The target is an RNA-binding protein from Oscillospiraceae, or possibly one domain of it. The site combines a face of β-strands with a neighboring helix and loops, and the binder is a 125-residue nanobody.

Target sequence: MAKKKEEAKALLYKGRQLVKRGNVIIYGDACDKYYLRMTILKTKMVEDVEVATYIYIELISSADDKTVKKAERQDMYEALDIGGFWLEEALGAN

Starting nanobody: QVQLVESGGGSVQAGGSLRLSCAASGSTLSIFRMGWFRQAPGKEREGVAALDRLLGTTYYANSVKGRFTVSLDNAKNTVYLQMNSLKPEDTALYYCAAGSLFTRYPLLPEKYDYWGQGTQVTVSA

Here is the predicted structure of the unmutated complex.
Amino acid sequence: MAKKKEEAKALLYKGRQLVKRGNVIIYGDACDKYYLRMTILKTKMVEDVEVATYIYIELISSADDKTVKKAERQDMYEALDIGGFWLEEALGAN
Amino acid sequence: QVQLVESGGGSVQAGGSLRLSCAASGSTLSIFRMGWFRQAPGKEREGVAALDRLLGTTYYANSVKGRFTVSLDNAKNTVYLQMNSLKPEDTALYYCAAGSLFTRYPLLPEKYDYWGQGTQVTVSA
């Protein structure tokens, strides 16, 4: 009997690809100049639901995969808001 | 555009179980949250259960916790609501809803963009 690993499904958030694999979420496209990486580092149970409570956020240059901005947040909604703002700002500059 | 089709409603005696299904079609990759809502005659539509497609997080109204379970089959783009230990006060028209927002307010109907036609659930004493 084989265990089937669930594949992360690509979603489109505000027109950009958002993919979760394990505890890592990639937002954007590596073919663009920048993409966002969010890493869920801590969770806790809230009313029997596992909730992300510490997220490391990185704006990454696709040319060399170097982190050009980083932050930490305790709320996934805030992490995506801030990271999304970084990504749009970075991709709006030519 | 997203279309939502509910099924599985019906009549059952108190203590019984029903399973609702909601199949989504169209631009489903933009759906971040799917939820179940209900409306009894003379009452406002209220959130019952919801599921975040990115994180897998589930949310429940206090009145249904421990009795209802929301789940998702990503391969079929179908969300389910398993309703156990049904009570007459669960009688309502049940709606499936889908939203494209990543929001902290999963049981507020105004946070959802797409709605099904509804399926009736009737629980007799």

All structures and binding effects here come from computation, with nothing measured. Numbering runs sequentially along each chain rather than following an antibody scheme.

The target's strands present hydrophobic Leu11, Leu12, Tyr13, Leu18 and Ile25 alongside Lys9 and Lys20. Its helix supplies Met76, Tyr77 and Leu80, next to Asp75 in a loop. Every substitution is in the nanobody, and each variant is compared with the template, the best design so far.

## Variant 1

What does Ser30Asp + Phe32Asp + Phe102Tyr do to the starting design?

Prediction: The combination is computed to be unfavorable, and no reliable pose emerges. In the template, CDR1's Ser30 grazes target Leu12, and Phe32 rests on target Leu11, Tyr13 and Leu18. CDR3's Phe102 bridges target Tyr13 and the helix. Burying a carboxylate at 32 is probably costly, though the substitutions cannot be judged separately.

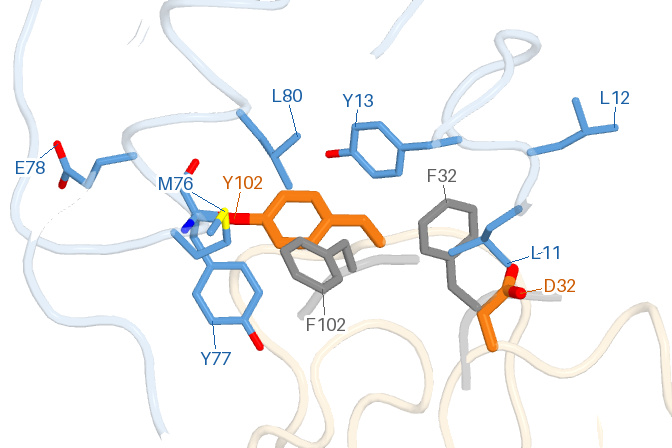
Phe102Tyr and Phe32Asp near target Leu11, Tyr13 and Tyr77, with old side chains gray, new ones orange and target residues blue. Only one of the repeated predictions is pictured each time, with dashes for its possible hydrogen bonds; some don't hold up in repeat predictions, and the text doesn't count them.

## Variant 2

How does Phe32Trp + Thr57Ile + Phe102Arg fare?

Prediction: It is predicted to destabilize the complex, leaving the binding geometry uncertain. Thr57 in CDR2 originally lies against target Val49. Tryptophan may crowd position 32, while arginine brings charge to where Phe102 meets target Met76, Tyr77 and Leu80.

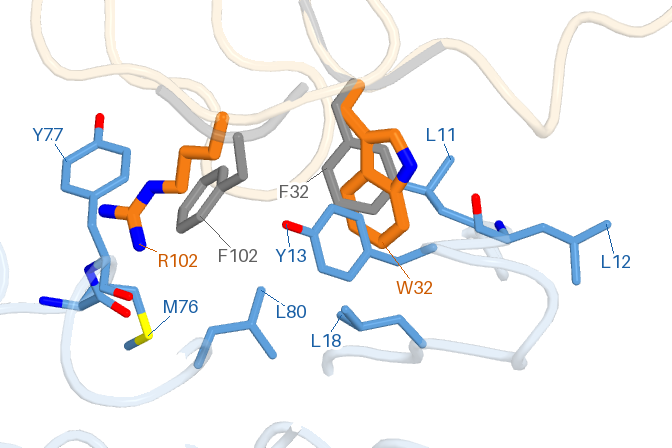
Phe102Arg and Phe32Trp, overlaid on the template's pose, near target Leu11, Tyr13 and Tyr77.

## Variant 3

What follows from Phe32Tyr + Leu55Glu + Phe102Leu?

Prediction: The result is computed to be unfavorable, with no trustworthy pose. CDR2's Leu55 normally contacts target Lys20 and Met76. Glutamate could pair with the lysine but is a poor partner for methionine. Adding a hydroxyl at 32 and removing the ring at 102 may also matter.

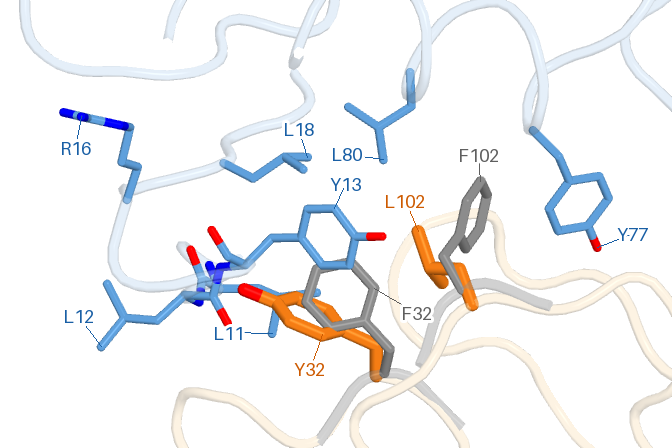
Phe32Tyr and Phe102Leu, overlaid on the template's pose, near target Tyr13, Leu18 and Tyr77.

## Variant 4

How does CDR2 respond to Leu54Ala + Thr57Ser + Thr58Phe?

Prediction: These substitutions are predicted to destabilize the complex, and the binder cannot be placed with confidence. In the template, Leu54 covers target Leu18, Thr57 meets target Val49, and Thr58 just reaches that valine. Trimming the first two plausibly sacrifices nonpolar packing.

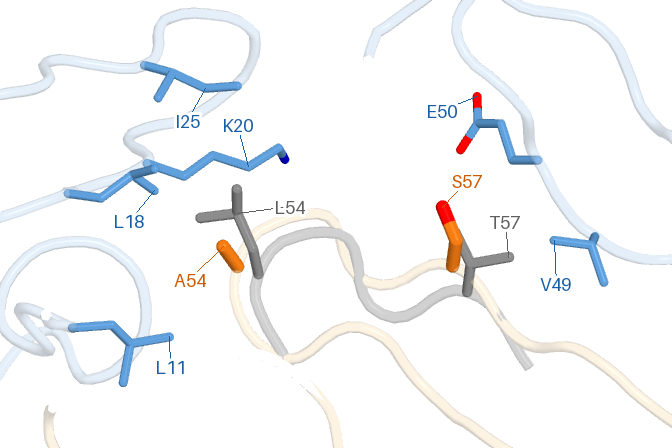
Leu54Ala and Thr57Ser near target Leu18, Ile25 and Val49.

## Variant 5

What is the effect of Leu29Glu + Arg53Glu + Leu54Tyr?

Prediction: This set is computed to be unfavorable and yields no dependable pose. CDR1's Leu29 lies against target Leu12 and shares a backbone hydrogen bond with it. CDR2's Arg53 rests on target Leu11, near the like-charged target Lys9. Glutamate could relieve that repulsion, but charges beside the two leucines, or a hydroxyl at 54, may outweigh any benefit.

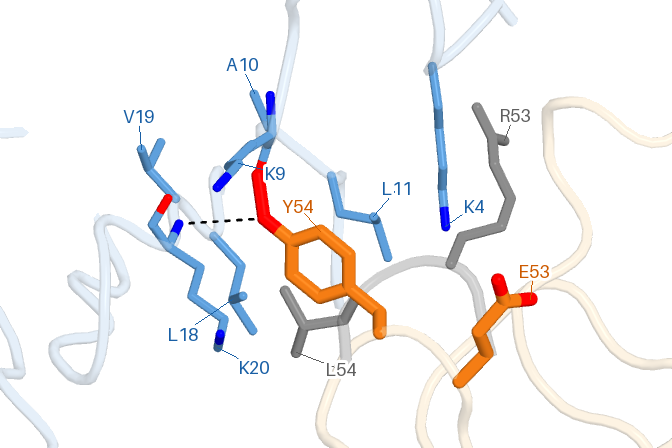
Leu54Tyr and Arg53Glu near target Lys9, Leu11 and Leu18.

## Variant 6

What does Leu54Arg do alone?

Prediction: It is predicted to destabilize the complex, with the pose left unresolved. Here the effect belongs to one position. Arginine probably suits neither target Leu18, which Leu54 covers, nor the positive charge of nearby target Lys9 and Lys20.

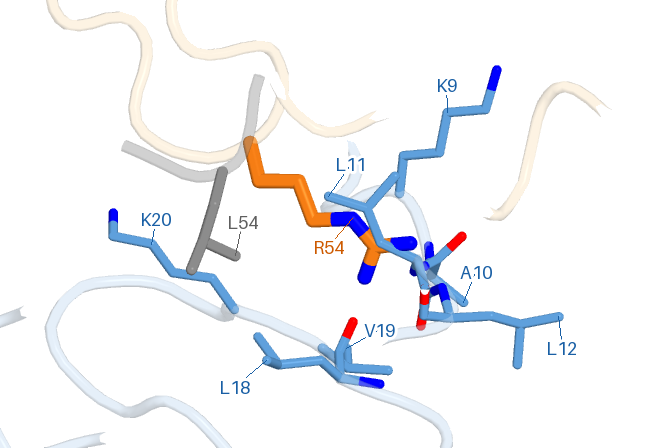
Leu54Arg, overlaid on the template's pose, near target Lys9, Leu18 and Lys20.

## Variant 7

How does Phe32Leu + Phe102Trp compare?

Prediction: The pair is computed to be favorable and is carried into the template. Leu32 keeps the contacts with target Leu11, Tyr13 and Leu18. Trp102 retains target Tyr13, Tyr77 and Leu80 but gives up Met76. Elsewhere, Leu54 now reaches target Lys20 and Ile25, and Leu101 reaches target Lys14. Both positions stay hydrophobic, and the loops may settle more closely.

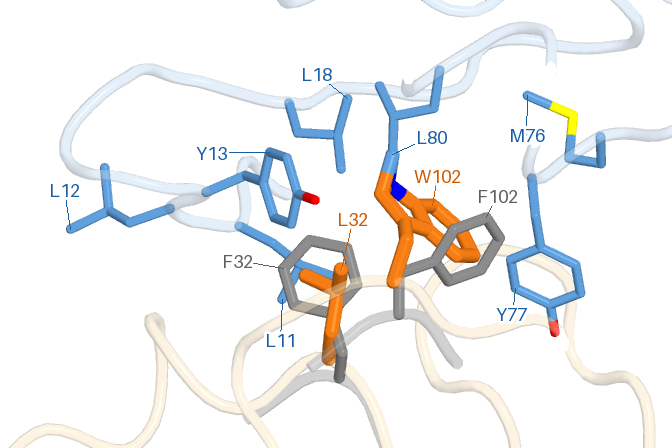
Phe102Trp and Phe32Leu near target Leu11, Tyr13, Tyr77 and Leu80.

## Variant 8

What happens with Ser30Ala + Leu32Ser + Leu101Phe?

Prediction: The variant is predicted to destabilize the complex strongly, and no credible pose is found. Ser30 has only a marginal contact to lose, but serine at 32 is probably too small and polar to cover target Leu11, Tyr13 and Leu18. Phenylalanine also adds bulk where CDR3's Leu101 meets target Tyr13 and Lys14.

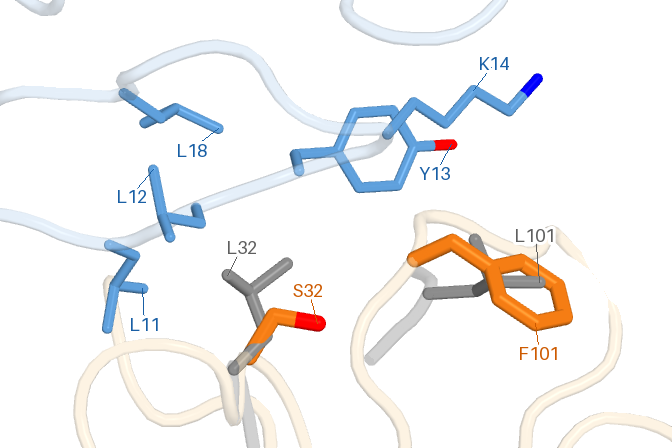
Leu32Ser and Leu101Phe near target Leu11, Tyr13 and Lys14.

## Variant 9

Where does Leu54Phe + Gly56Asp + Trp102Phe lead?

Prediction: Together they are predicted to stabilize the complex, giving a new template. Phe54 keeps target Leu11, Leu18, Lys20 and Ile25 and adds Val19. Asp56 forms a salt bridge with target Lys9, where glycine had no lasting contact. The restored Phe102 adds target Leu18 to the tryptophan's contacts. Meanwhile, Leu55 trades target Lys20 for Met76, and Arg104 loses a salt bridge to target Glu78. Broader packing and the new charge pair plausibly share the credit.

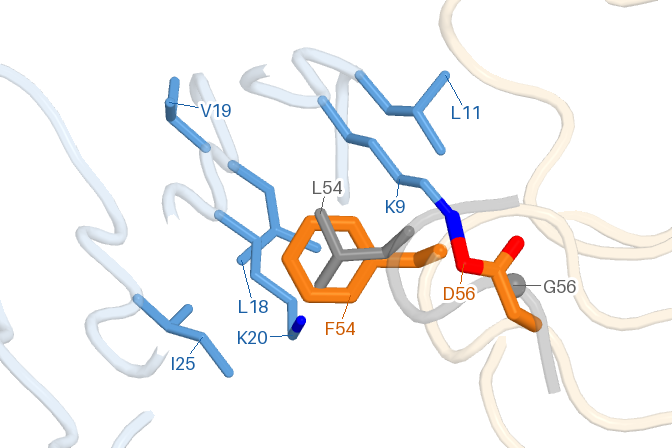
Leu54Phe and Gly56Asp near target Lys9, Leu18, Val19 and Ile25.

## Variant 10

What comes of Leu29Phe + Leu32Ile + Phe54Val?

Prediction: The change is computed to be unfavorable. Phe29 preserves both interactions with target Leu12, but Ile32 loses target Leu11, keeping Tyr13. Val54 retains only Leu18 of the target patch under Phe54, and Asp56 loses its salt bridge. The β-branched side chains seem to lack the needed shape or reach.

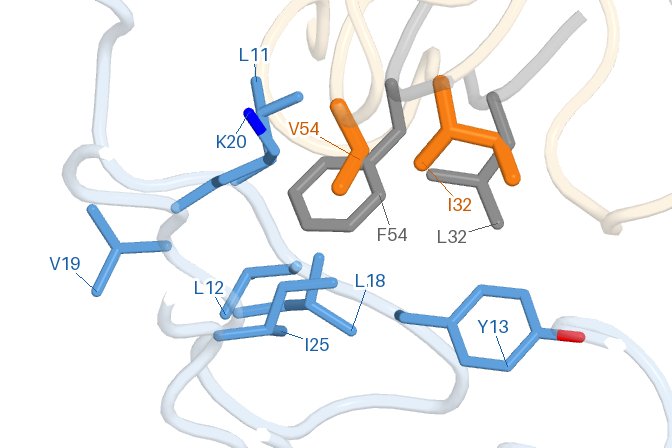
Phe54Val and Leu32Ile near target Leu11, Tyr13, Leu18 and Ile25.

## Variant 11

How is the complex affected by Asp56Ala + Leu101Phe?

Prediction: The pair is predicted to destabilize it. Ala56 only brushes target Lys9 and Val49 and cannot form the salt bridge. Phe101 skims target Tyr13, whereas leucine lay against both Tyr13 and Lys14. The missing charge pair is a likely cause, though it is not tested alone.

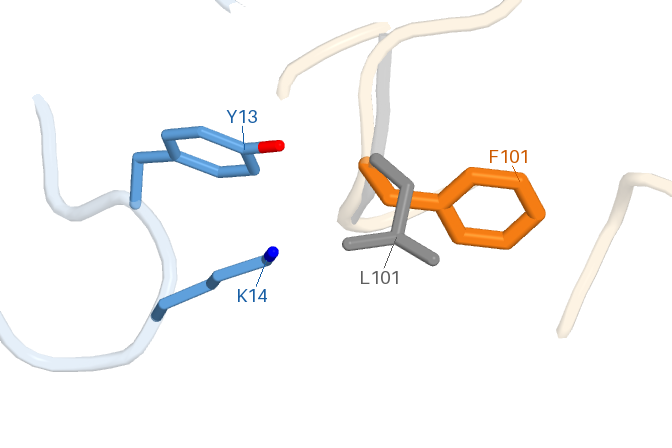
Leu101Phe near target Tyr13 and Lys14.

## Variant 12

What does Phe102Trp + Arg104Tyr bring?

Prediction: This pairing is computed to be highly unfavorable. Trp102 holds only target Tyr77, losing Tyr13, Leu18 and Leu80. At 104, arginine's salt bridge to target Asp75 becomes a hydrogen bond with packing, and its contact with target Tyr77 disappears. Since Trp102 is tolerated in variant 7, the cost may stem from losing Arg104 or from the changed surroundings.

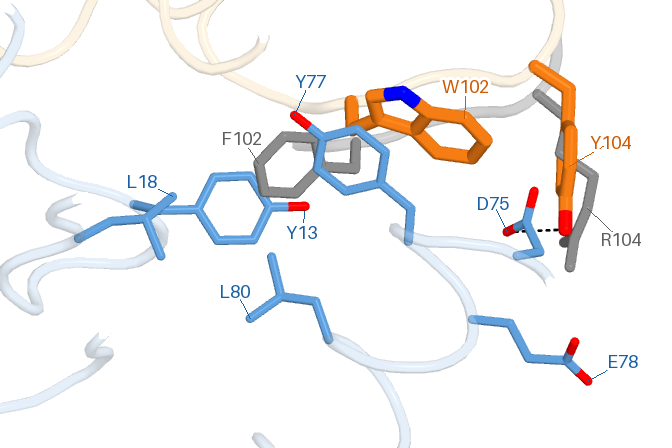
Phe102Trp and Arg104Tyr near target Asp75, Tyr77 and Leu80.

## Variant 13

How does Ser30Gly + Leu32Asp + Leu55Gly perform?

Prediction: It is predicted to destabilize the complex severely, with no reliable placement. Aspartate replaces the leucine covering target Leu11 and Tyr13, and Gly55 has no side chain to offer target Met76. Both glycines may also loosen their loops.

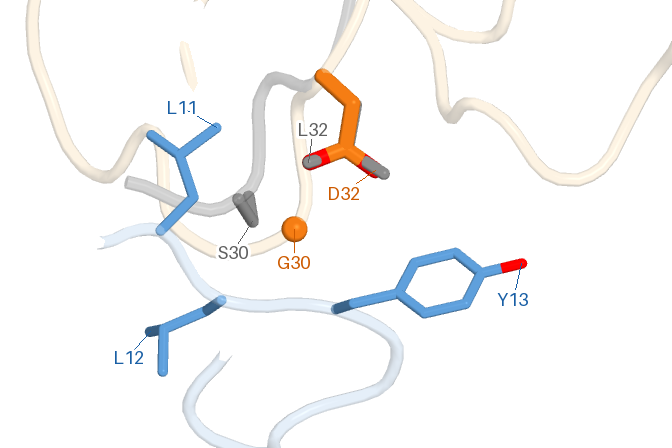
Leu32Asp and Ser30Gly, overlaid on the template's pose, near target Leu11, Leu12 and Tyr13.

## Variant 14

What does Leu101Ser do alone?

Prediction: The substitution is computed to be favorable and joins the template. Leucine's packing against target Tyr13 and Lys14 shrinks to a light touch on Tyr13, so contacts do not explain the gain. A small polar residue may simply suit this part of the loop.

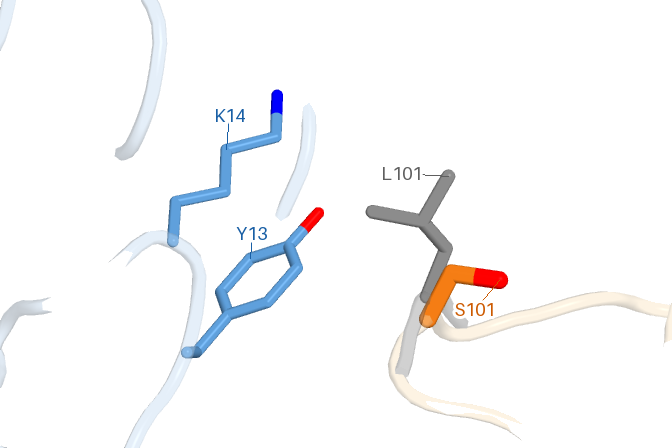
Leu101Ser near target Tyr13 and Lys14.

## Variant 15

What results from Arg33Gly + Ser100Val + Lys111Glu?

Prediction: The set is computed to be unfavorable. Positions 33 in CDR1 and 111 in CDR3 make no persistent target contact before or after, and either residue at 100 only grazes target Tyr13. The interface offers no evident reason.

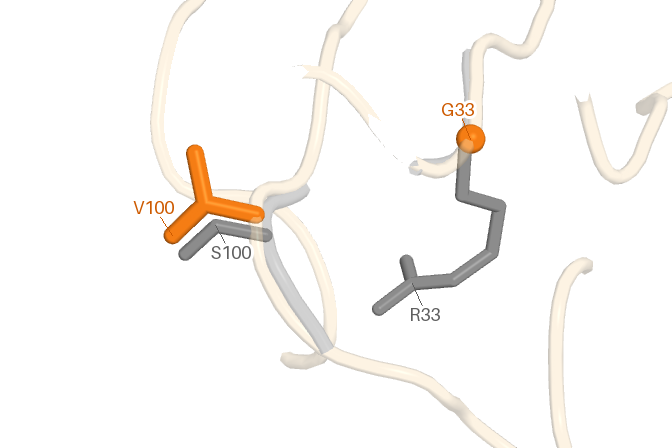
Ser100Val and Arg33Gly, with no target residue near enough to show.

## Variant 16

What is expected of Thr28Ile + Arg33Gly + Pro106Leu?

Prediction: These are predicted to stabilize the complex, and all enter the template. None of these positions steadily contacts the target before or after. However, CDR2's Asp52 gains a hydrogen bond and packing with target Tyr77, and Phe102 exchanges target Leu18 for Met76. This suggests an indirect adjustment of the loops. Arg33Gly also occurs in variant 15, so it is no guarantee of improvement.

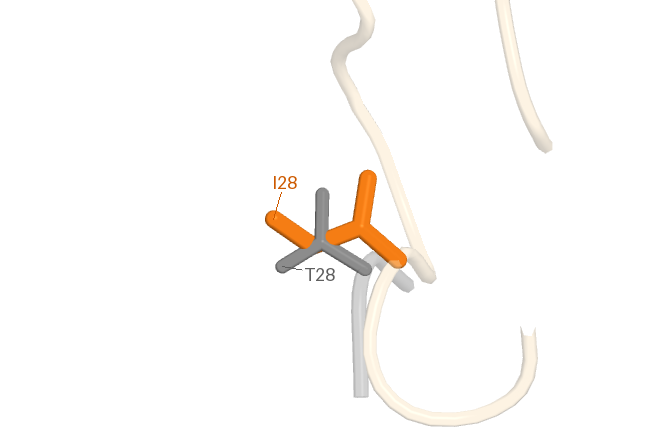
Thr28Ile, with no target residue near enough to show.

## Variant 17

How does Leu55Phe + Asp56Asn + Tyr59His affect CDR2?

Prediction: The outcome is computed to be markedly unfavorable. Phe55 keeps target Met76 and reaches Lys20 and Ile25, but leaves Tyr77. Neutral Asn56 loses the salt bridge to target Lys9, and the shorter His59 loses tyrosine's hydrogen bond to target Tyr77. Asp52 and Phe54 also stop packing against target Tyr77 and Lys9, respectively. The new hydrophobic contacts apparently cannot repay these losses.

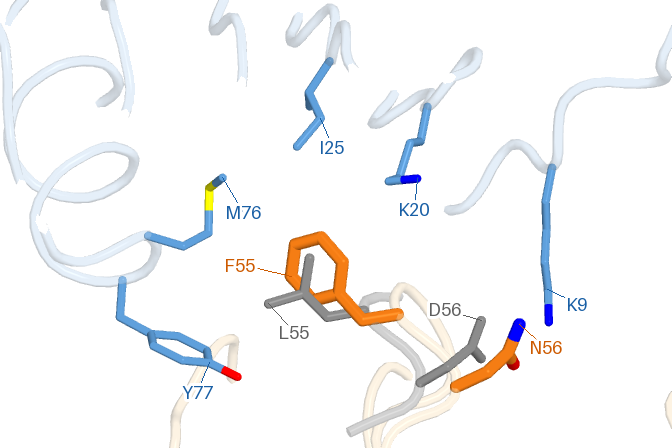
Leu55Phe and Asp56Asn near target Lys9, Lys20, Met76 and Tyr77.

## Variant 18

What does Ser30Thr + Gly33Asn + Ser100Val change?

Prediction: It is predicted to destabilize the complex. Thr30 contacts target Leu12 more fully than serine did, position 33 still has no steady target contact, and Val100 still skims target Tyr13. Asp52, however, stops packing against target Tyr77, which may contribute. Ser100Val appears in both this variant and variant 15, but is never isolated.

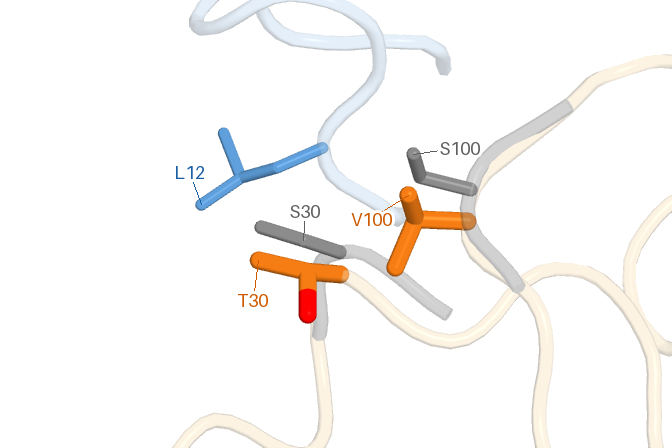
Ser30Thr and Ser100Val, with target Leu12 shown.

## What the target wants

The best design is variant 16, which carries Thr28Ile + Phe32Leu + Arg33Gly + Leu54Phe + Gly56Asp + Leu101Ser + Pro106Leu. It is computed to be far more favorable than the start, with a confidently modelled interface.

Final nanobody: QVQLVESGGGSVQAGGSLRLSCAASGSILSILGMGWFRQAPGKEREGVAALDRFLDTTYYANSVKGRFTVSLDNAKNTVYLQMNSLKPEDTALYYCAAGSSFTRYLLLPEKYDYWGQGTQVTVSA

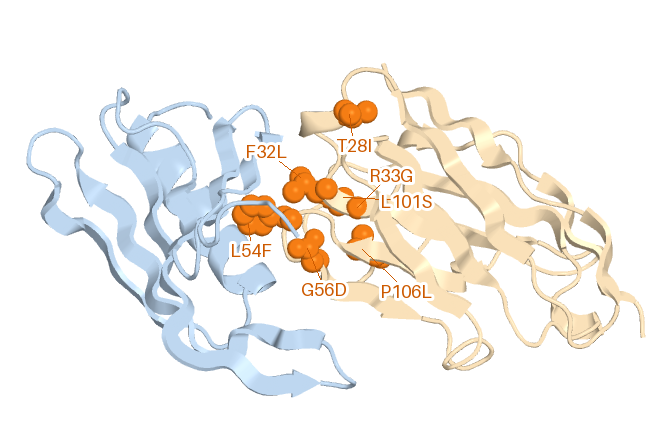
The final complex, with the target pale blue, the binder pale orange and side chains that differ from the start as orange spheres.

The predictions favor hydrophobic cover for the target's strands. Binder Leu29 pairs with target Leu12 through backbone and side chain, Leu32 fits target Leu11 and Tyr13, and Phe54 spreads across target Leu11, Leu18, Val19 and Ile25. On the helix, they favor binder Leu55 against target Met76 and Tyr77, and an aromatic residue at 102, finally phenylalanine, linking target Tyr13 to Met76, Tyr77 and Leu80.

Around this core, they favor matched polar partners: binder Asp56 for target Lys9, Arg104 for target Asp75, and Asp52 and Tyr59 hydrogen-bonding to target Tyr77. Serine is preferred over leucine at binder position 101.

The clearest thing to avoid is arginine at binder position 54. Variants with polar or charged residues at 32, small ones at 54, or no charge at 56 or 104 once those salt bridges exist are also computed to be unfavorable, although that evidence comes from combined substitutions.